User: An arginine on a loop stands out at this site on a PAS domain-containing protein from Bacillota. How does my 83-residue minibinder meet it?

Target sequence: MQITKEILYGILDAYVYEIIFVDRNHTVCYMNKTAKQRYGDRVQVGKSLFNCHNKNSKEKIEEFLRRADAGENEMFEILNEKTGEREFFVPVRNSDGDVIGYYERHEVSWTKDTPHIPIYEYWKNKQ

Starting binder: GKLDRELAKIKVLIRQWAAEFLRLNKGNPKATADDLSDYVFERADLHIASIQSQYTSDELEAMYAFVNAQLEILEKEYEAAHA

The predicted pose of the binder on its target:
């Protein structure tokens, strides 16, 4: 079986966390299913990611890109104390190693008792 | 209009969250204007998310622009009070 766009989108849509790919101009280029469910119309493909960020977040992203250009592979962004999520900026590189964009990745602790629902819905229900 | 009423509500909420931050961080020498801004923005983002089905993408973008303008004011007030 050869990897196709359909298979790659299926893998990304199956991922429990949001994936939002953003280019170097901070334009949102792709959102997986989880991202569309979480952000609705607040984040849209073709619009600036910065439309829904404050000054501090913009500055953190710019610092991350400087460090990524110097070779760092991801940068811890923040612990969200309300949700317990740890958030990281992750560079996306071409075959030459140049940063062509980025995404945020999230993680929380998983246990055998963690429900089989999207983690965003799980945390929403714990409120 | 509907958007203008929501912006007025958001302004009130922003001031309440800022007051909450100040109370929680009374006597904390490590608290900064950036911390205040992040505290308020996080809560504003959750509020906007909770009402997003009632508004268009452009209206939601206007809400975020309004929040950021209010955060600039709050940061300046915080810095002046803690100079």
């Amino acid at each position: 079986m050869q990897i196709t766009k359909e298979i790659l989108y299926g893998i990304l849509d199956a991922y429990v966390y949001e994936i939002i790919f953003v280019d170097r101009n901070h334009t949102v280029c792709y959102m997986n299913k989880t991202a569309k469910q979480r952000y609705g119309d607040r984040v849209q493909v073709g619009k600036s990611l910065f439309n829904c960020h404050n000054k501090n977040s913009k500055e953190k992203i710019e610092e991350f890109l400087r460090r990524a250009d110097a070779g760092e592979n991801e940068m811890f962004e923040i612990l969200n104390e309300k949700t317990g999520e740890r958030e990281f900026f992750v560079p996306v590189r071409n075959s030459d190693g140049d940063v062509i964009g980025y995404y945020e990745r999230h993680e929380v602790s998983w246990t055998k008792d963690t429900p089989h629902i999207p983690i965003y819905e799980y945390w929403k229900n714990k409120q | 209009g509907k958007l203008d009423r929501e912006l007025a509500k958001i302004k009130v909420l922003i001031r309440q969250w800022a007051a909450e931050f100040l109370r929680l961080n009374k006597g904390n020498p490590k608290a900064t204007a950036d911390d205040l801004s992040d505290y308020v923005f996080e809560r504003a983002d959750l509020h906007i998310a909770s009402i997003q089905s009632q508004y268009t993408s452009d209206e939601l973008e206007a809400m975020y622009a309004f929040v950021n303008a209010q955060l600039e004011i709050l940061e300046k007030e915080y810095e002046a009070a803690h100079a």

Model: The structures and outcomes here are all computed, so none reflects a measured affinity. That arginine, target Arg42, forms a salt bridge with binder Asp45 and a hydrogen bond with binder Tyr64. The binder's second and third helices also cover the target's polar stretch from Asn51 to Asn56.

User: The first step is F41I, in helix 2. What happens?

Model: Predicted affinity falls sharply. Binder Phe41 rests against His53 and Asn54 on a target loop, and with isoleucine the complex cannot be modelled reliably. A branched side chain probably cannot replace the ring's broad face. The starting design remains the current lead.

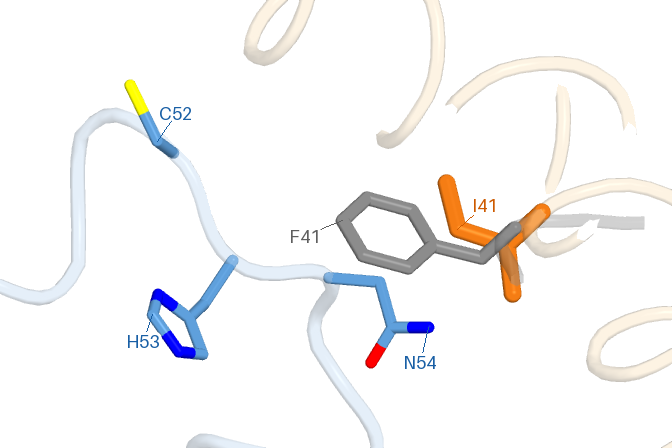
F41I beside target Cys52, His53 and Asn54, with the old side chain gray, the new one orange and target residues blue. In every panel, a dashed line is a polar contact in that particular model; the text follows the consensus of the predictions, so the two can differ.

User: What about S57G, in helix 3?

Model: It is predicted to improve binding, and joins the current lead. Binder Ser57 hydrogen-bonds to target Gln44, Lys47 and the Asp41 backbone, whereas glycine only grazes Asp41 and Gln44. These lost contacts do not explain the gain.

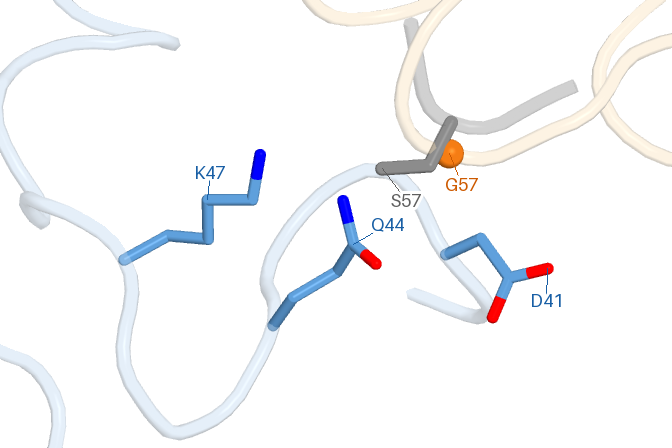
S57G with target Asp41, Gln44 and Lys47.

User: And D38L/Y64T, in helices 2 and 3?

Model: The pair is predicted to impair binding severely and is dropped. Binder Asp38 hydrogen-bonds to target Asn54 and Asn56, while binder Tyr64 bonds to target Arg42 and lies against Asn51 and Cys52. The variant has no dependable placement. Leucine's side chain cannot hydrogen-bond and threonine is short, so either could be responsible.

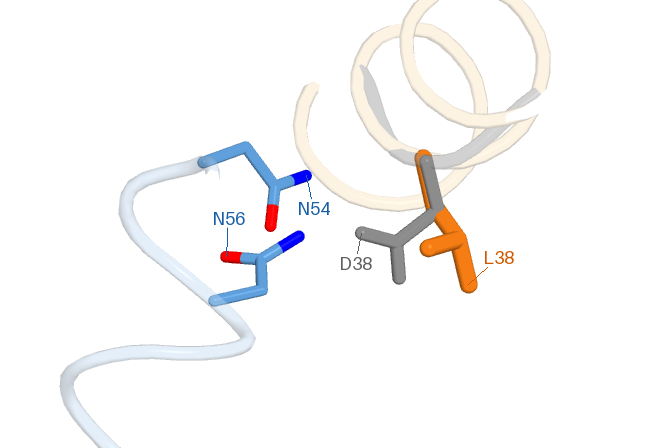
D38L, overlaid on the earlier design's pose, with target Asn54 and Asn56.

User: How does F41S fare?

Model: Predicted affinity falls steeply, so binder Phe41 stays. Serine offers little surface to replace the ring against target His53 and Asn54, and no clear binding mode emerges. Polarity alone seems insufficient, even beside a polar loop.

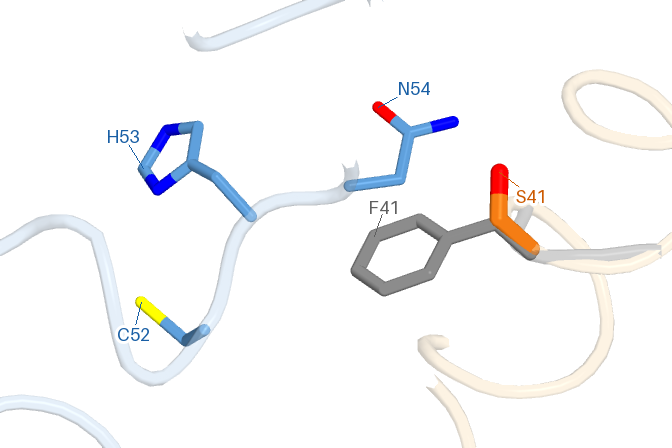
F41S, superimposed on the earlier design's pose, with target Cys52, His53 and Asn54.

User: What does D34Y/K76A do?

Model: Predicted affinity rises, and both changes enter the current lead. In helix 2, binder Tyr34 keeps the aspartate's backbone hydrogen bond and close contact with target Asn56. Position 76, in helix 3, makes no lasting target contact as lysine or alanine. The contacts offer no explanation, and neither change can take the credit alone.

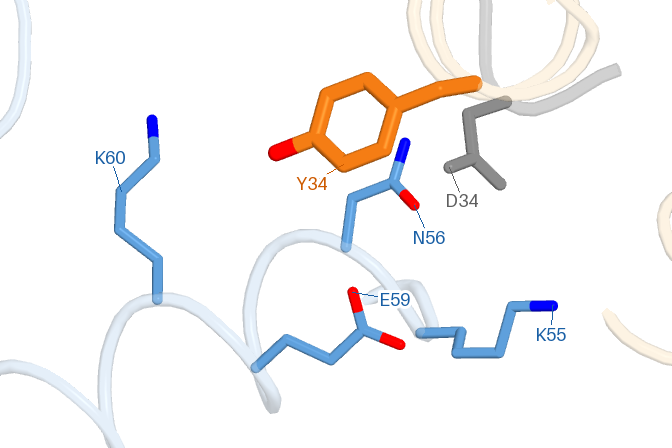
D34Y with target Lys55, Asn56, Glu59 and Lys60.

User: What comes of D38L/Q52E, both in helix 2?

Model: This step is predicted to diminish binding greatly, and neither change is kept. Leucine removes binder Asp38's hydrogen bonds to target Asn54 and Asn56, while glutamate adds charge where binder Gln52 touches target Arg42. The resulting placement is uncertain. D38L recurring in a poor pair makes it suspect, without isolating it.

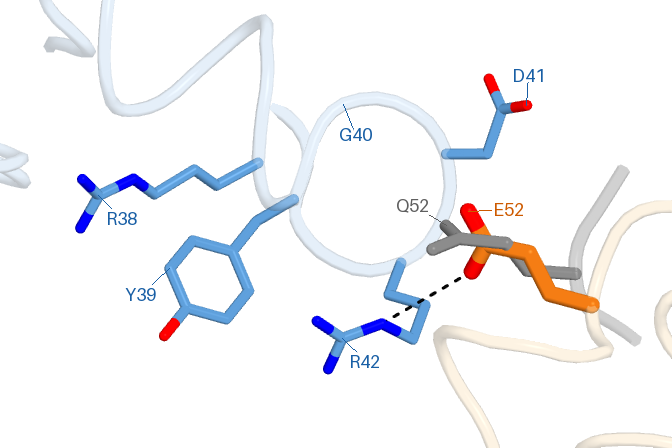
Q52E with target Arg38, Tyr39, Gly40, Asp41 and Arg42.

User: And G57Y/N68T, in helix 3?

Model: Predicted affinity falls far below that of the current lead. Binder Tyr57 gains contact with target Arg42, Gln44 and Lys47, plus a hydrogen bond to Asn51. However, threonine loses binder Asn68's hydrogen bond to the target His53 backbone and its contact with Asn54. Binder Ile48, Ala49 and Gln52 also part from target Arg42. The bulky tyrosine may shift the binder, threonine may be too short, or both.

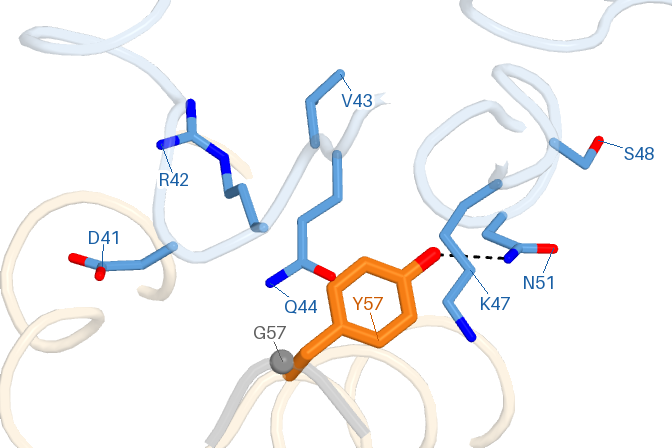
G57Y with target residues including Arg42, Gln44, Lys47 and Asn51.

User: How about I48D, in helix 2?

Model: It is predicted to impair binding heavily, so isoleucine stays. Binder Ile48 leans on target Arg42, which aspartate hardly reaches despite its opposite charge. Arginine also has a hydrocarbon stem and a flat face, and nonpolar contact appears more useful here than added charge.

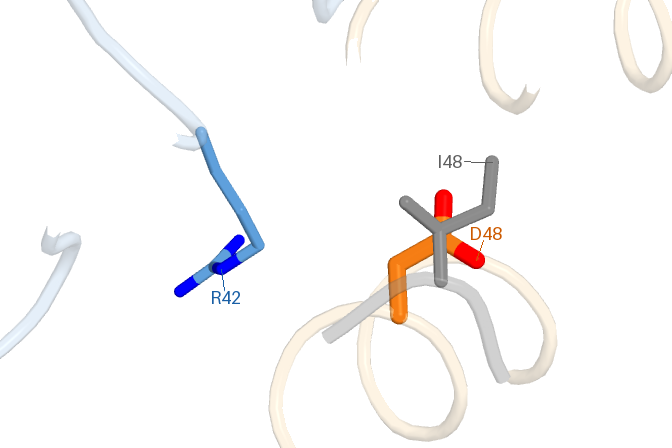
I48D with target Arg42.

User: What follows from Y64V/L71M, in helix 3?

Model: Predicted affinity falls a long way, and the pair is set aside. Binder Tyr64 engages target Arg42 and Cys52, while binder Leu71 only brushes target Asn54. The variant cannot be placed with confidence. Losing the tyrosine's ring and hydroxyl is the likelier cause, though methionine may contribute.

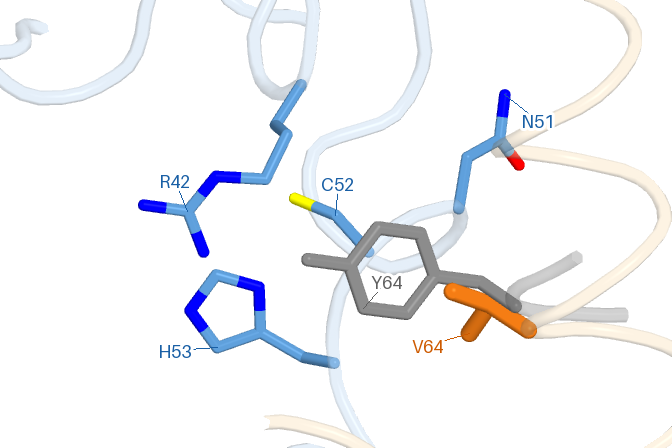
Y64V with target Arg42, Asn51, Cys52 and His53.

User: And D45Y/N68H, in helices 2 and 3?

Model: Together they are predicted to diminish binding drastically, leaving the current lead as it is. Tyrosine cannot form binder Asp45's salt bridge with target Arg42, and histidine may not match binder Asn68's bond to the target His53 backbone. There is no trustworthy model of the complex, and the two effects cannot be separated.

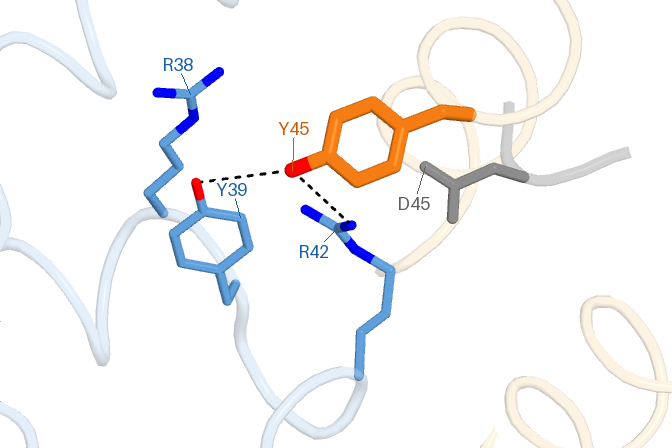
D45Y with target Arg38, Tyr39 and Arg42.

User: What about F41K/I48L?

Model: Predicted affinity falls sharply, and neither change carries forward. A flexible, charged chain replaces the ring against target His53 and Asn54, while leucine reshapes the surface facing target Arg42. The docking is unresolved. Earlier steps suggest that losing the ring could suffice, so leucine's own effect is unknown.

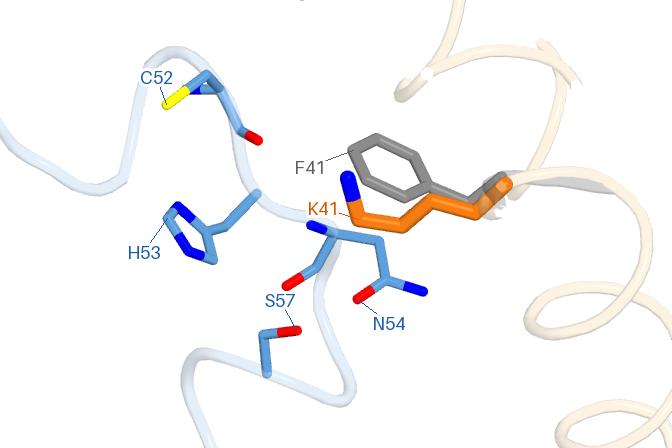
F41K, overlaid on the earlier design's pose, with target Cys52, His53, Asn54 and Ser57.

User: And F41A alone?

Model: Alanine is predicted to impair binding severely and is not kept. Trimming binder Phe41 to a methyl group removes the surface that meets target His53 and Asn54, and no reliable arrangement remains. This points to the ring itself as a support for the interface.

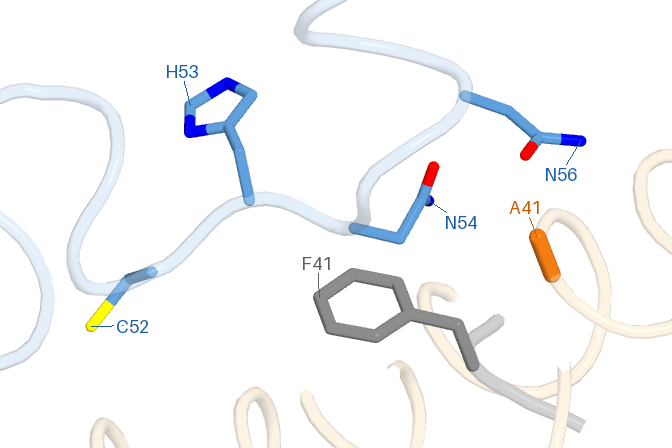
F41A with target Cys52, His53, Asn54 and Asn56.

User: How does D38Q do?

Model: Predicted affinity falls steeply, so binder Asp38 stays. Its hydrogen bonds to target Asn54 and Asn56 give way to an ill-defined complex. Glutamine can hydrogen-bond too, but is longer and neutral, suggesting that aspartate's reach, charge or both matter.

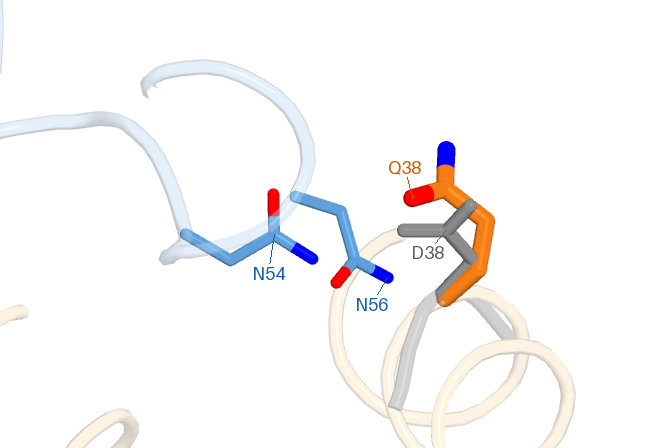
D38Q, superimposed on the earlier design's pose, with target Asn54 and Asn56.

User: What does S37N, in helix 2, do?

Model: It is predicted to boost binding and becomes part of the current lead. Binder Ser37 only skims target Asn54 and Asn56, whereas asparagine hydrogen-bonds to the former and settles against the latter. The longer side chain probably closes a gap, and its amide suits these partners because it can both donate and accept hydrogen bonds.

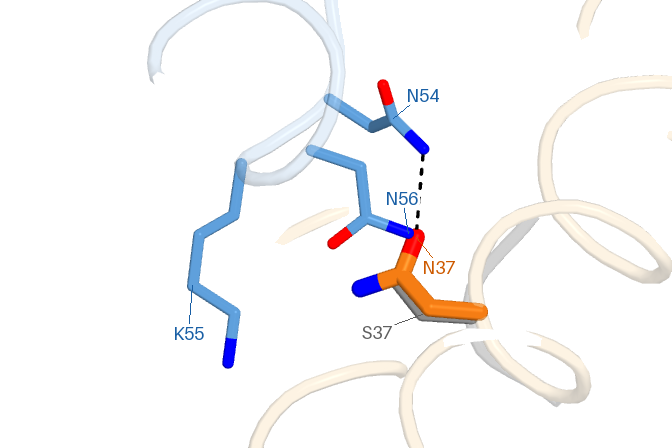
S37N with target Asn54, Lys55 and Asn56.

User: And Y34D, restoring the aspartate?

Model: Predicted affinity is essentially unchanged, so the current lead keeps Tyr34. Both residues touch target Asn56 and make the backbone hydrogen bond. Aspartate adds a salt bridge to target Lys55, but binder Asn37 stops resting against target Asn56, and these effects may cancel. Tyrosine thus seems dispensable in this background.

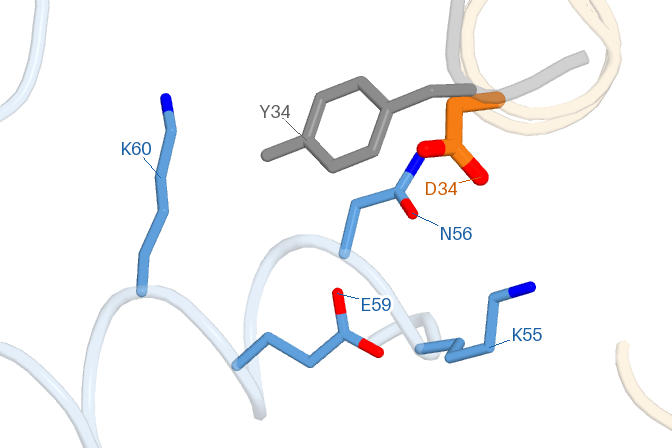
Y34D with target Lys55, Asn56, Glu59 and Lys60.

User: What happens with F41H/N68R?

Model: The combination is predicted to diminish binding greatly and is dropped. Histidine offers target His53 and Asn54 a smaller, more polar ring, and arginine is much longer than the asparagine that bonds to the target His53 backbone. The binder's position becomes uncertain, and either change could be the cause.

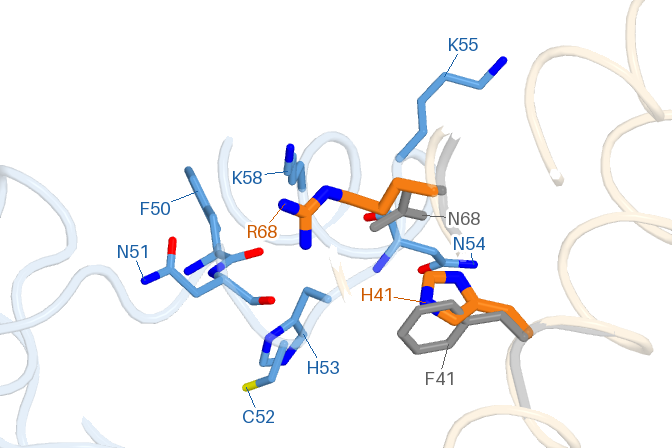
F41H/N68R, overlaid on the earlier design's pose, with target Phe50 through Lys55 and Lys58.

User: How about Y64H?

Model: Predicted affinity falls, though less drastically, and binder Tyr64 stays. Histidine still lies against target Arg42 and Cys52 but lacks the hydrogen bond to Arg42. A ring seems to preserve part of the fit, with tyrosine's reach and hydroxyl adding more.

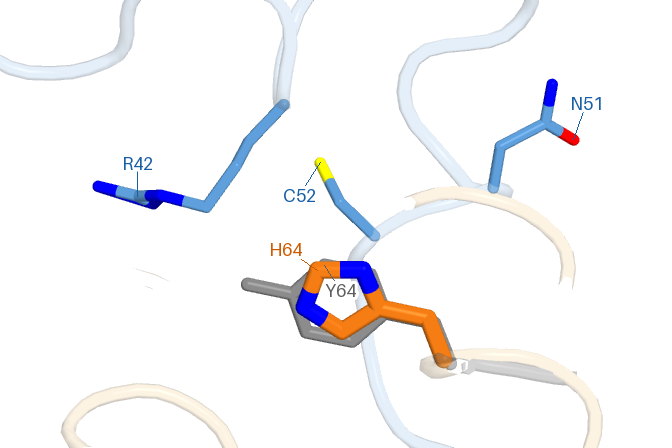
Y64H with target Arg42, Asn51 and Cys52.

User: And F41M/L46K, in helix 2?

Model: This step is predicted to impair binding heavily and is not adopted. Methionine keeps binder Phe41's contact with target Asn54 but loses His53. Binder Leu46 grazes target Lys82, whereas lysine finds no consistent partner. The missing ring fits the earlier pattern, though repulsion between the lysines may contribute.

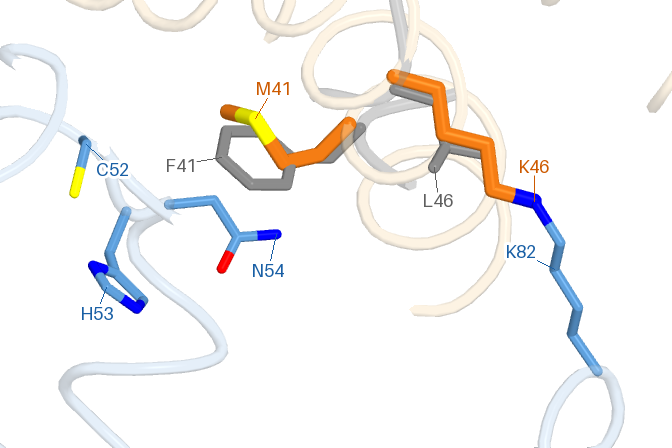
F41M/L46K with target Cys52, His53, Asn54 and Lys82.

User: Which design ranks highest overall?

Model: The one carrying D34Y/S37N/S57G/K76A. Its predicted binding is far better than the starting design's, and its interface is modelled with confidence.

Final binder: GKLDRELAKIKVLIRQWAAEFLRLNKGNPKATAYDLNDYVFERADLHIASIQSQYTGDELEAMYAFVNAQLEILEAEYEAAHA

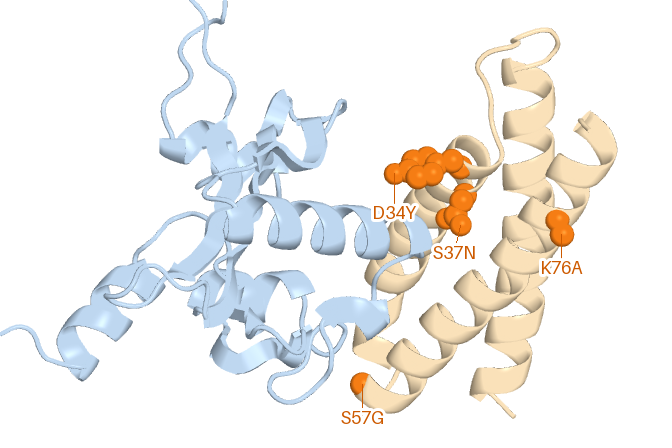
The whole final complex, with the target pale blue, the binder pale orange and side chains that differ from the start as orange spheres.

User: So what does this target want from a binder?

Model: Along the target's His53 to Asn56 stretch, the predictions favor phenylalanine at binder position 41, with short hydrogen-bonding side chains nearby: asparagine at 37 and aspartate at 38. Binder Asn68 reaches the target backbone there, although its value is inferred only from paired changes.

Around target Arg42, they favor nonpolar isoleucine at binder position 48 and tyrosine's ring and hydroxyl at 64. Binder Asp45 supplies the opposite charge, but is never changed alone. Binder Asp58 and Glu61 pair with target Lys47, and binder Glu75 with target Lys55, though no step probes these salt bridges. Glycine is favored over serine at binder position 57, while 34 accepts tyrosine or aspartate.

The predictions argue against replacing the binder's Phe41 ring, swapping its Asp38 for a neutral side chain, shrinking its Tyr64, or putting an acid at position 48 simply because an arginine is close.